# A nanobody on the helical face of a Pseudomonas DUF3077 protein

The target was a DUF3077 domain-containing protein from Pseudomonas, possibly just one domain of it. Its binding site was mostly helical, with a loop near the N-terminus at one edge. The binder was a 119-residue nanobody, numbered here sequentially along the chain.

Target sequence: MSFDDSEPVDNANHVAVLQVELATTLLRREWKKVLQAIERAPNQKMLVHTASVAHGFALGLLAGEIITTRGYQAMTALISKAELMMHAELSSKSK

Starting nanobody: QVKLEESGGGLVQAGRSLRLSCAASEHFFNLYIMGWFRQAPGKERESVAVINVGNGATSYADSVKGRFTISRDNAKKTLYLQMNSLKPEDTAVYYCAAVLRNPDEPLSWGQGTQVTVSS

Folding the sequences together gives this model.
């Protein structure tokens, strides 16, 4: 019998994972803030700064065992998506 | 600044597969955030898939989830996009993009590779 969940882990719903793992209103609020700061960055310097803060937030939660490695992967996926999309958006506006 | 070269585009029938490659020219490949974007005629460029090269975390546009897979080979410094179950709506120029987390290095783009999916 083949047990086969060959669907890549990276197709998981990252938002759903974090709804489970971020157990408090404060954690969910602060997570939304760090992600929104990336999306609202006015220039590439602020984008790098806000992304670094968000990555530090995620690593701190992992190191404090507040989130699992699955939650950490979900956060860094969402942060990296926002970061790259905003780099592309800001680059296109300067043209 | 990293130099990026895409390959693997072409004309394929709907339902078939293609694999795109993006070769990167930098020693610090694992420090990049990389992704694939696409632009169809008359449409704005959109994000398709993103990977944090260092830890492998990925994300996808809703329109390609379950059909496309982004991956990388750190030894070859190459990013891939496996595109399965292709649809005519996937027709676009596909671009590889990369950024190092460093304020002095701008976003880098490849030249693009055309993917055309016929019905």
């Amino acid at each position: 019998m083949s047990f086969d969940d060959s669907e890549p882990v990276d197709n998981a719903n990252h938002v759903a994972v974090l709804q489970v793992e971020l157990a408090t209103t404060l954690l969910r609020r602060e997570w939304k803030k760090v992600l929104q700061a990336i999306e609202r960055a006015p220039n590439q310097k602020m984008l790098v700064h806000t992304a670094s803060v968000a990555h530090g937030f995620a690593l701190g939660l992992l190191a404090g065992e507040i989130i699992t490695t699955r939650g950490y992967q979900a956060m860094t996926a969402l942060i990296s998506k926002a970061e790259l999309m905003m780099h592309a958006e800001l680059s296109s506006k300067s043209k | 600044q990293v130099k990026l070269e895409e390959s693997g585009g072409g004309l394929v029938q709907a339902g078939r597969s293609l694999r795109l490659s993006c070769a990167a020219s930098e020693h610090f490949f694992n420090l990049y955030i990389m992704g694939w974007f696409r632009q169809a005629p008359g449409k704005e460029r959109e994000s398709v898939a993103v990977i944090n090269v260092g830890n492998g975390a990925t994300s996808y546009a809703d329109s390609v989830k379950g059909r496309f897979t982004i991956s990388r080979d750190n030894a070859k410094k190459t990013l891939y996009l496996q595109m399965n179950s292709l649809k005519p709506e996937d027709t676009a120029v596909y671009y590889c993009a990369a950024v190092l987390r460093n304020p002095d290095e701008p976003l880098s783009w490849g030249q693009g590779t055309q993917v055309t999916v016929s019905s």

All structures and effects on binding came from computational prediction, and none was measured. Each round made replacements in the template, meaning the best nanobody up to that point.

## The loops along the helical face

Round 1 combined R to G at position 101 with P to I at position 103. In CDR3, R101 had formed a salt bridge with the target's E83 and a hydrogen bond to its H55, while P103 lay against its V48. Against the template, the pair was predicted to lose heavily on binding. No reliable pose emerged. Removing a charged anchor and loosening the loop were both plausible causes.

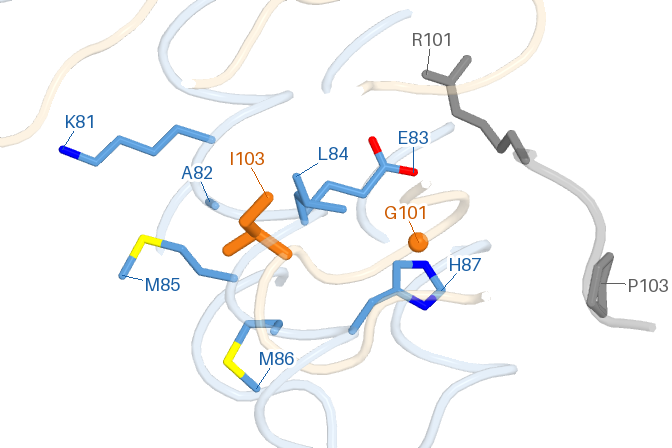
R to G at 101 and P to I at 103, overlaid on the earlier pose near target E83, L84 and H87, with old side chains gray, new ones orange and target residues blue. The close-ups each come from a single predicted structure, whose polar contacts are dashed; the text follows the consensus of the predictions, so the two can differ.

Round 2 made two CDR2 replacements, N to T at position 52 and S to Q at position 59. N52 had hydrogen-bonded to the target's S80, and S59 had touched its K81. Predicted affinity worsened. The variant could not be placed with confidence. Threonine may have been too short for the hydrogen bond, or glutamine ill suited to its surroundings.

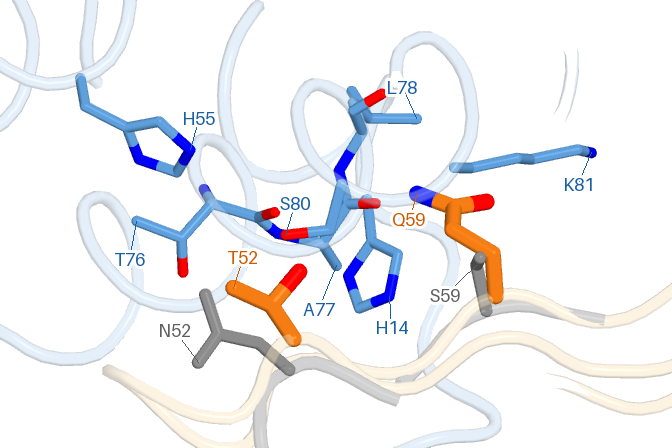
S to Q at 59 and N to T at 52, overlaid on the earlier pose near target H14, S80 and K81.

## CDR3 and the patch around H87 and A88

Round 3 tried L to P at position 107, where the leucine had rested on the target's H87 and A88. The variant performed far worse than the template in predicted binding. Its pose was uncertain. Proline offers less nonpolar reach and constrains the backbone, either of which could have unseated the loop.

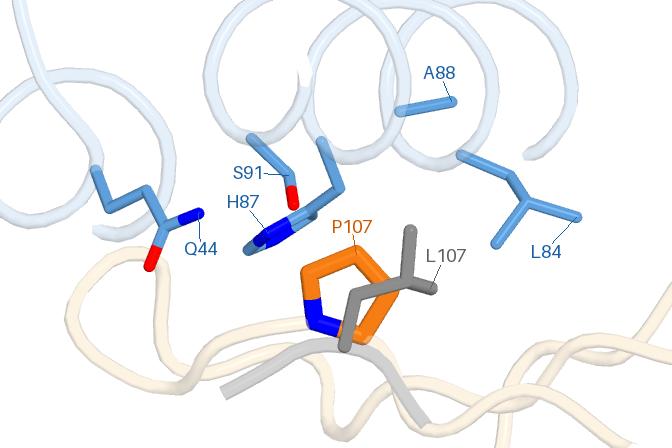
L to P at 107, overlaid on the earlier pose near target L84, H87 and A88.

Round 4 replaced the same leucine, L to R at position 107. As far as predicted binding went, this was strongly detrimental. Again no dependable pose was found. The patch that leucine had covered probably gave arginine no partner to offset the cost of burying its charge.

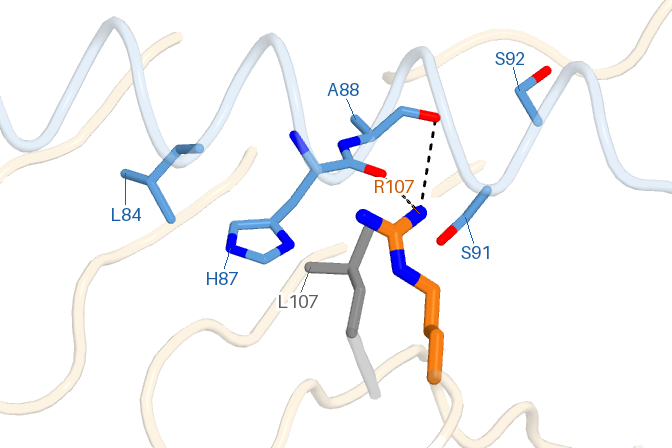
L to R at 107, with target L84, H87, A88 and S91.

Round 5 paired V to I at position 99 with P to E at position 103. V99 had touched the target's H87, and P103 its V48. The pair was predicted to beat the template on binding, and both replacements were carried forward. I99 reached E83 and L84 as well as H87, whereas E103 only grazed V48. The binder's N102 also gained a hydrogen bond to the target's S52. Isoleucine's extra carbon may have filled space along the helix, although neither replacement was tested alone.

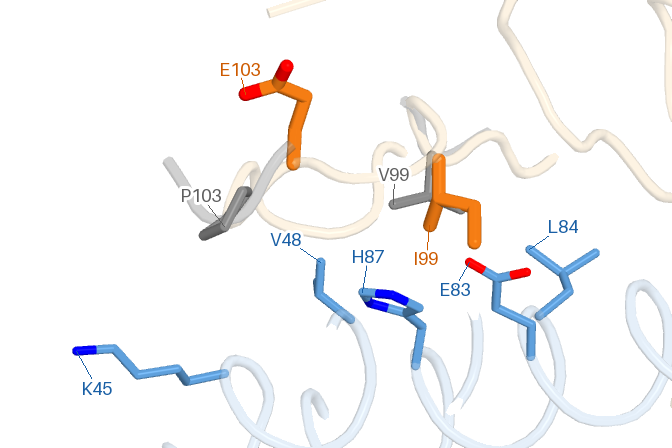
V to I at 99 and P to E at 103, with target V48, E83, L84 and H87.

Round 6 introduced Y to R at position 32, in CDR1, and L to F at position 107. Y32 had made no lasting contact, and L107 had lain on the target's H87 and A88. Computed affinity improved, and both entered the template. R32 formed a salt bridge with the target's E83, while F107 spread across L84, H87, A88 and S91. The binder's F37 gained contact with the target's M85, and its S59 hydrogen-bonded to N11, though its A57 left T76 and its N102 lost the bond to S52. Charge pairing and broader packing could each have helped.

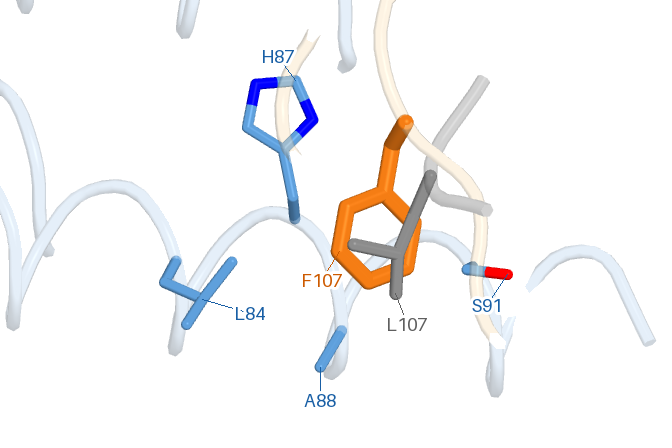
L to F at 107, with target L84, H87, A88 and S91.

Round 7 made the single replacement F to L at position 107, exchanging the ring that spanned the target's L84, H87, A88 and S91. The variant was predicted to perform worse than the template. Leucine touched only H87 and A88, and the binder's F37 lost the target's M85. This suggested that the broad ring contributed in its own right.

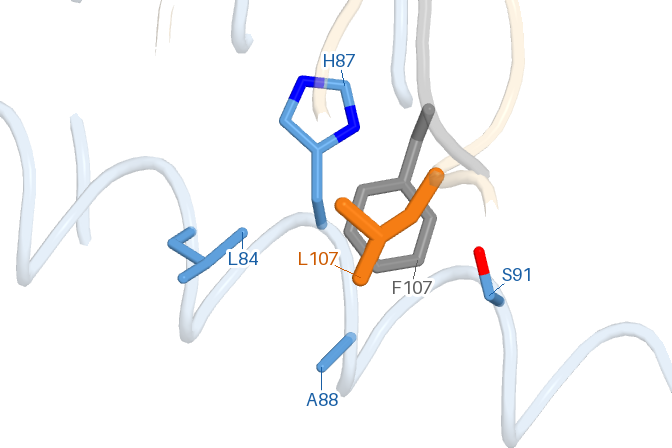
F to L at 107, with target L84, H87, A88 and S91.

Round 8 joined N to D at position 52 with F to P at position 107. N52 had bonded to the target's S80, and F107 had covered the patch around its H87. For predicted binding, the combination was severely detrimental. The model gave no trustworthy pose. Proline had already fared badly at 107, so the separate effect of a negative charge at 52 remained unknown.

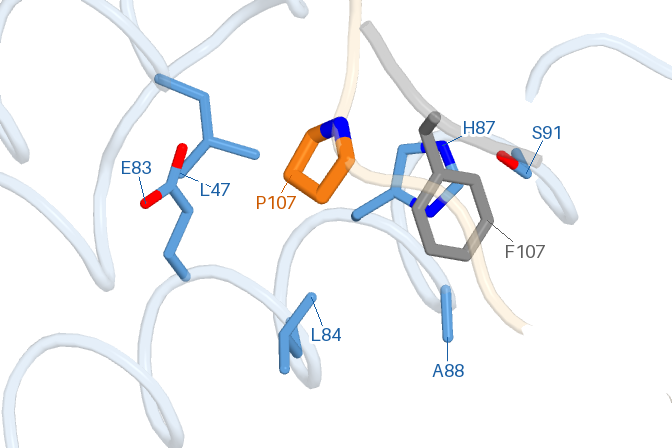
F to P at 107, with target L84, H87, A88 and S91.

## CDR2 and the edges of the site

Round 9 combined N to T at position 55 with D to E at position 104. N55 had hydrogen-bonded to the target's T76 and made a backbone hydrogen bond with its Q73, while D104 merely brushed its Q44. The pair likely tied with the template in predicted binding and was not kept. T55 preserved both bonds, and E104 stayed marginal. The binder's E103 settled against the target's V48 as its Y60 left P8. Both replacements apparently conserved the chemistry that mattered.

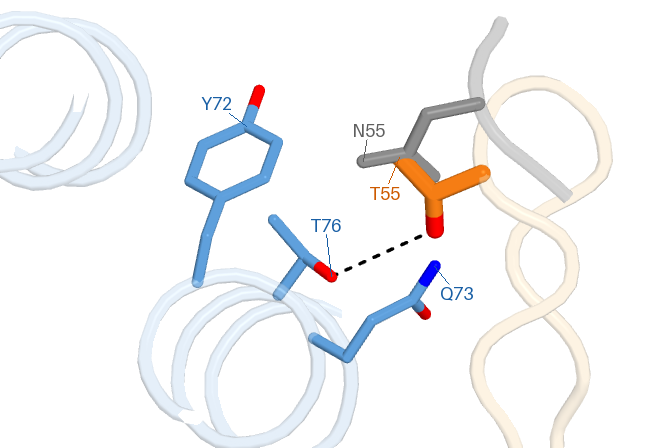
N to T at 55, with target Y72, Q73 and T76.

Round 10 tried S to I at position 59, where the serine had hydrogen-bonded to the target's N11. Predicted affinity improved, and the variant became the template. I59 nestled among the target's N11, H14, A77, L78 and K81. A branched nonpolar side chain apparently filled a hollow that serine had left largely empty, outweighing the lost hydrogen bond.

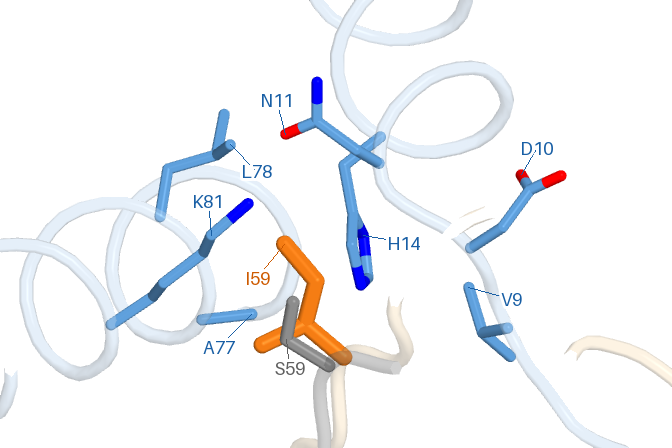
S to I at 59, with target N11, H14, A77, L78 and K81.

## The surface from S80 to S92

Round 11 paired E to Q at position 105 with F to L at position 107. E105 had no persistent contact, and F107 lay over the target's L84, H87, A88 and S91. The variant was computed to perform far worse than the template. Q105 gained a backbone hydrogen bond with the target's Q44, but L107 retained only H87 and A88. The binder's R45, I99 and P106 lost their contacts with S92, E83 and Q44, respectively. The new bond evidently did not make up for these losses.

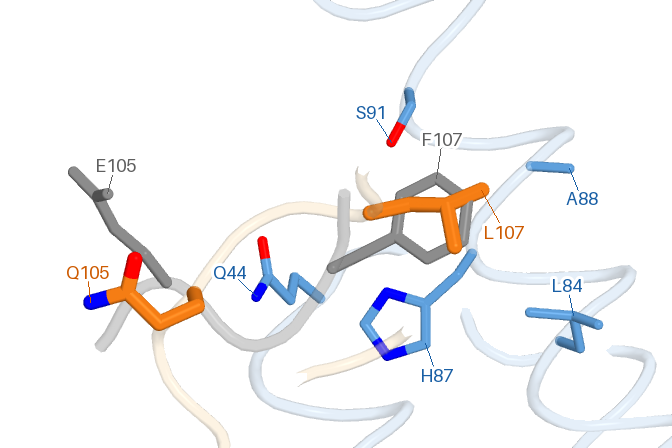
F to L at 107 and E to Q at 105, with target Q44, L84, H87, A88 and S91.

Round 12 combined I to T at position 33 with F to L at position 107. I33 had touched the target's S80, E83 and L84, and F107 the adjoining patch. In terms of modelled binding, the pair was strongly detrimental. T33 kept S80 and L84, while L107 touched L84, H87 and A88 and made a backbone hydrogen bond with S91. The binder's F37, R45 and Y60 lost M85, S92 and P8, respectively. Smaller side chains may have loosened the wider interface.

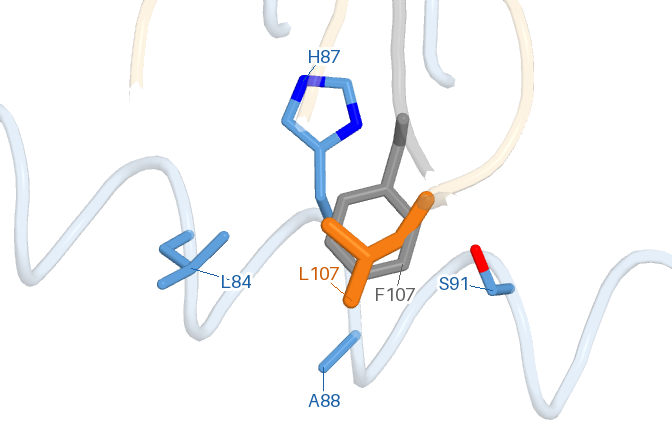
F to L at 107, with target L84, H87, A88 and S91.

Round 13 applied F to L at position 107 alone, now in the template carrying I59, where the ring still spanned the target's L84 to S91. It was predicted to lose to the template by a wide margin. Leucine again held only H87 and A88, and the binder's R45, Y60 and I99 lost S92, P8 and E83, respectively. Removing the ring could therefore have accounted for the two preceding results by itself.

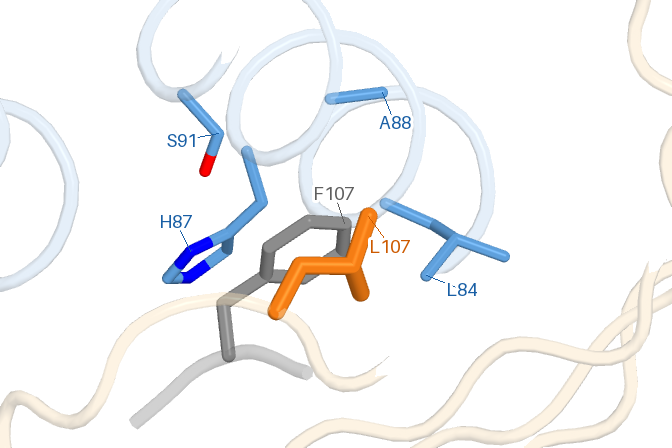
F to L at 107 on its own, with target L84, H87, A88 and S91.

## The flanking contacts and CDR1

Round 14 made T to W at position 58 and P to Y at position 106. T58 had a backbone hydrogen bond with the target's H14, and P106 had rested on its Q44 and H87. Expected affinity worsened sharply. W58 lay against V9 and H14 without that bond, Y106 kept only Q44, and the nanobody shifted on the target. The binder's R45 lost S92 and its I59 lost N11. Relief of a like-charge approach between the binder's D62 and the target's D10 did not compensate. One or both large rings probably displaced the binder.

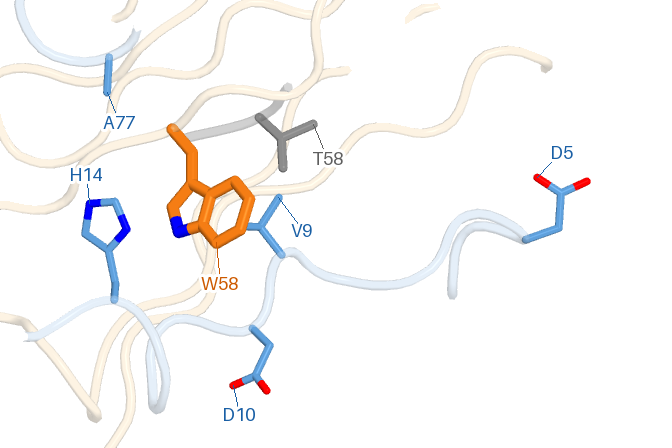
T to W at 58, with target V9, D10 and H14.

Round 15 tested I to T at position 33 alone, replacing the side chain that touched the target's S80, E83 and L84. The variant performed on par with the template in predicted binding and was not adopted. T33 gave up E83 but kept the other two contacts and added a hydrogen bond to S80. The binder's R32 and P106 gained packing against the target's H55 and V48, respectively. These gains seemed to balance the smaller nonpolar surface.

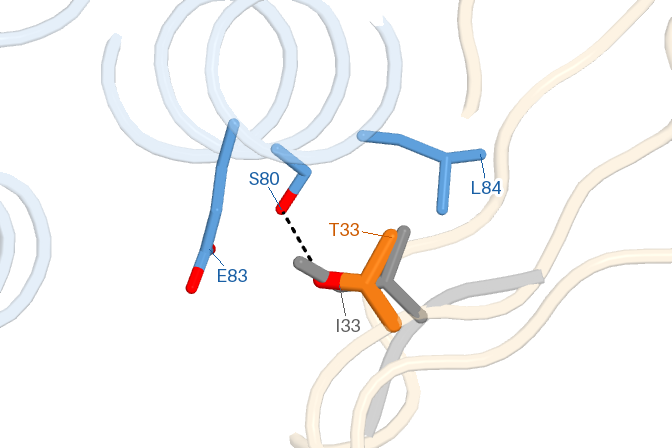
I to T at 33, with target S80, E83 and L84.

Round 16 paired I to R at position 33 with F to W at position 107. Both old residues had touched the target's L84, with I33 also meeting S80 and E83, and F107 also meeting H87, A88 and S91. As far as computed binding went, the pair was highly detrimental. No convincing pose remained. Either larger side chain might have crowded the helix, so tryptophan could not be judged separately.

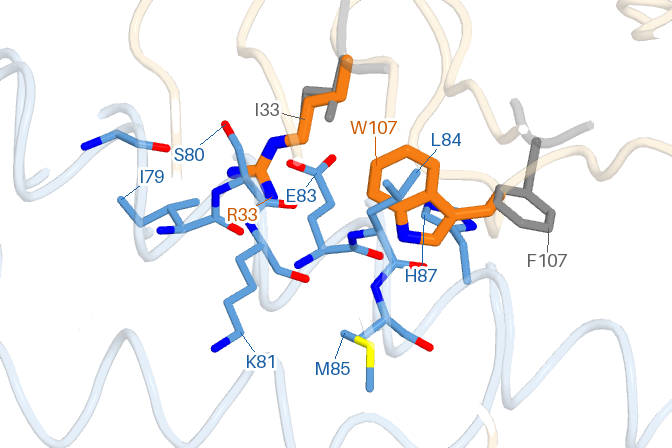
I to R at 33 and F to W at 107, overlaid on the earlier pose near target S80, E83, L84 and H87.

Round 17 combined R to Y at position 32 with V to M at position 53. R32 had formed a salt bridge with the target's E83 and a hydrogen bond to its H55, while V53 had no stable contact. Against the template, the pair was predicted to lose badly. Its placement was unresolved. Loss of the charge pair was a likely cause, although methionine might also have disturbed CDR2.

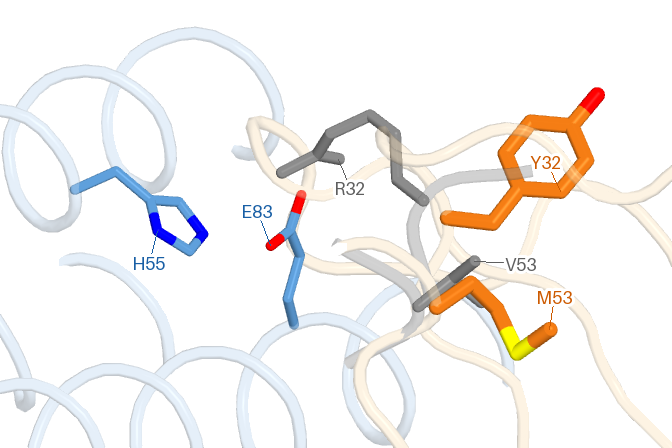
R to Y at 32 and V to M at 53, overlaid on the earlier pose near target H55 and E83.

## The interface as a whole

The best design was the template from round 10, carrying R32, I59, I99, E103 and F107. It was predicted to bind far better than the starting nanobody, with moderate confidence in the modelled interface.

Final nanobody: QVKLEESGGGLVQAGRSLRLSCAASEHFFNLRIMGWFRQAPGKERESVAVINVGNGATIYADSVKGRFTISRDNAKKTLYLQMNSLKPEDTAVYYCAAILRNEDEPFSWGQGTQVTVSS

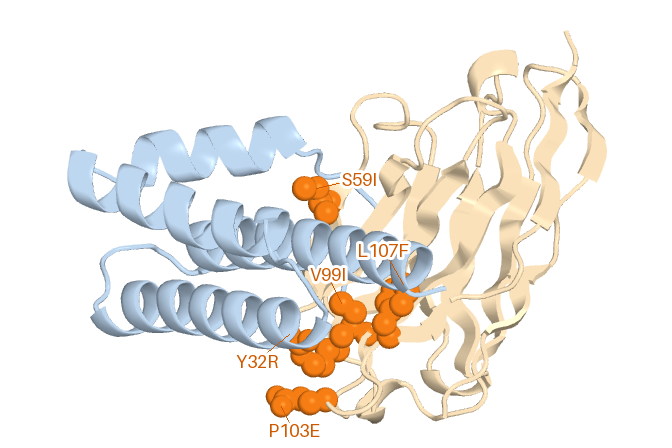
The final complex, with the target pale blue, the binder pale orange and side chains that differ from the start as orange spheres.

The predictions favored nonpolar cover for the target's helix around L84, supplied by the binder's I33, F37, V50, I99 and F107. The clearest preferences were phenylalanine at 107, spanning L84 to S91, and isoleucine over serine at 59, between H14 and L78. Arginine at 32, facing the target's E83 and H55, was also favored, though never isolated. Polar contacts completed the fit, with the binder's N52 bonded to S80, its N55 to T76 and its T58 to H14. Threonine was tolerated at 33 and, alongside E104, at 55.

The predictions argued against leucine, proline or arginine in place of F107. With less certainty, because these came in pairs, they also disfavored replacing N52, stripping a positive charge from beside the target's E83, or adding bulk at binder positions 33, 58 and 106.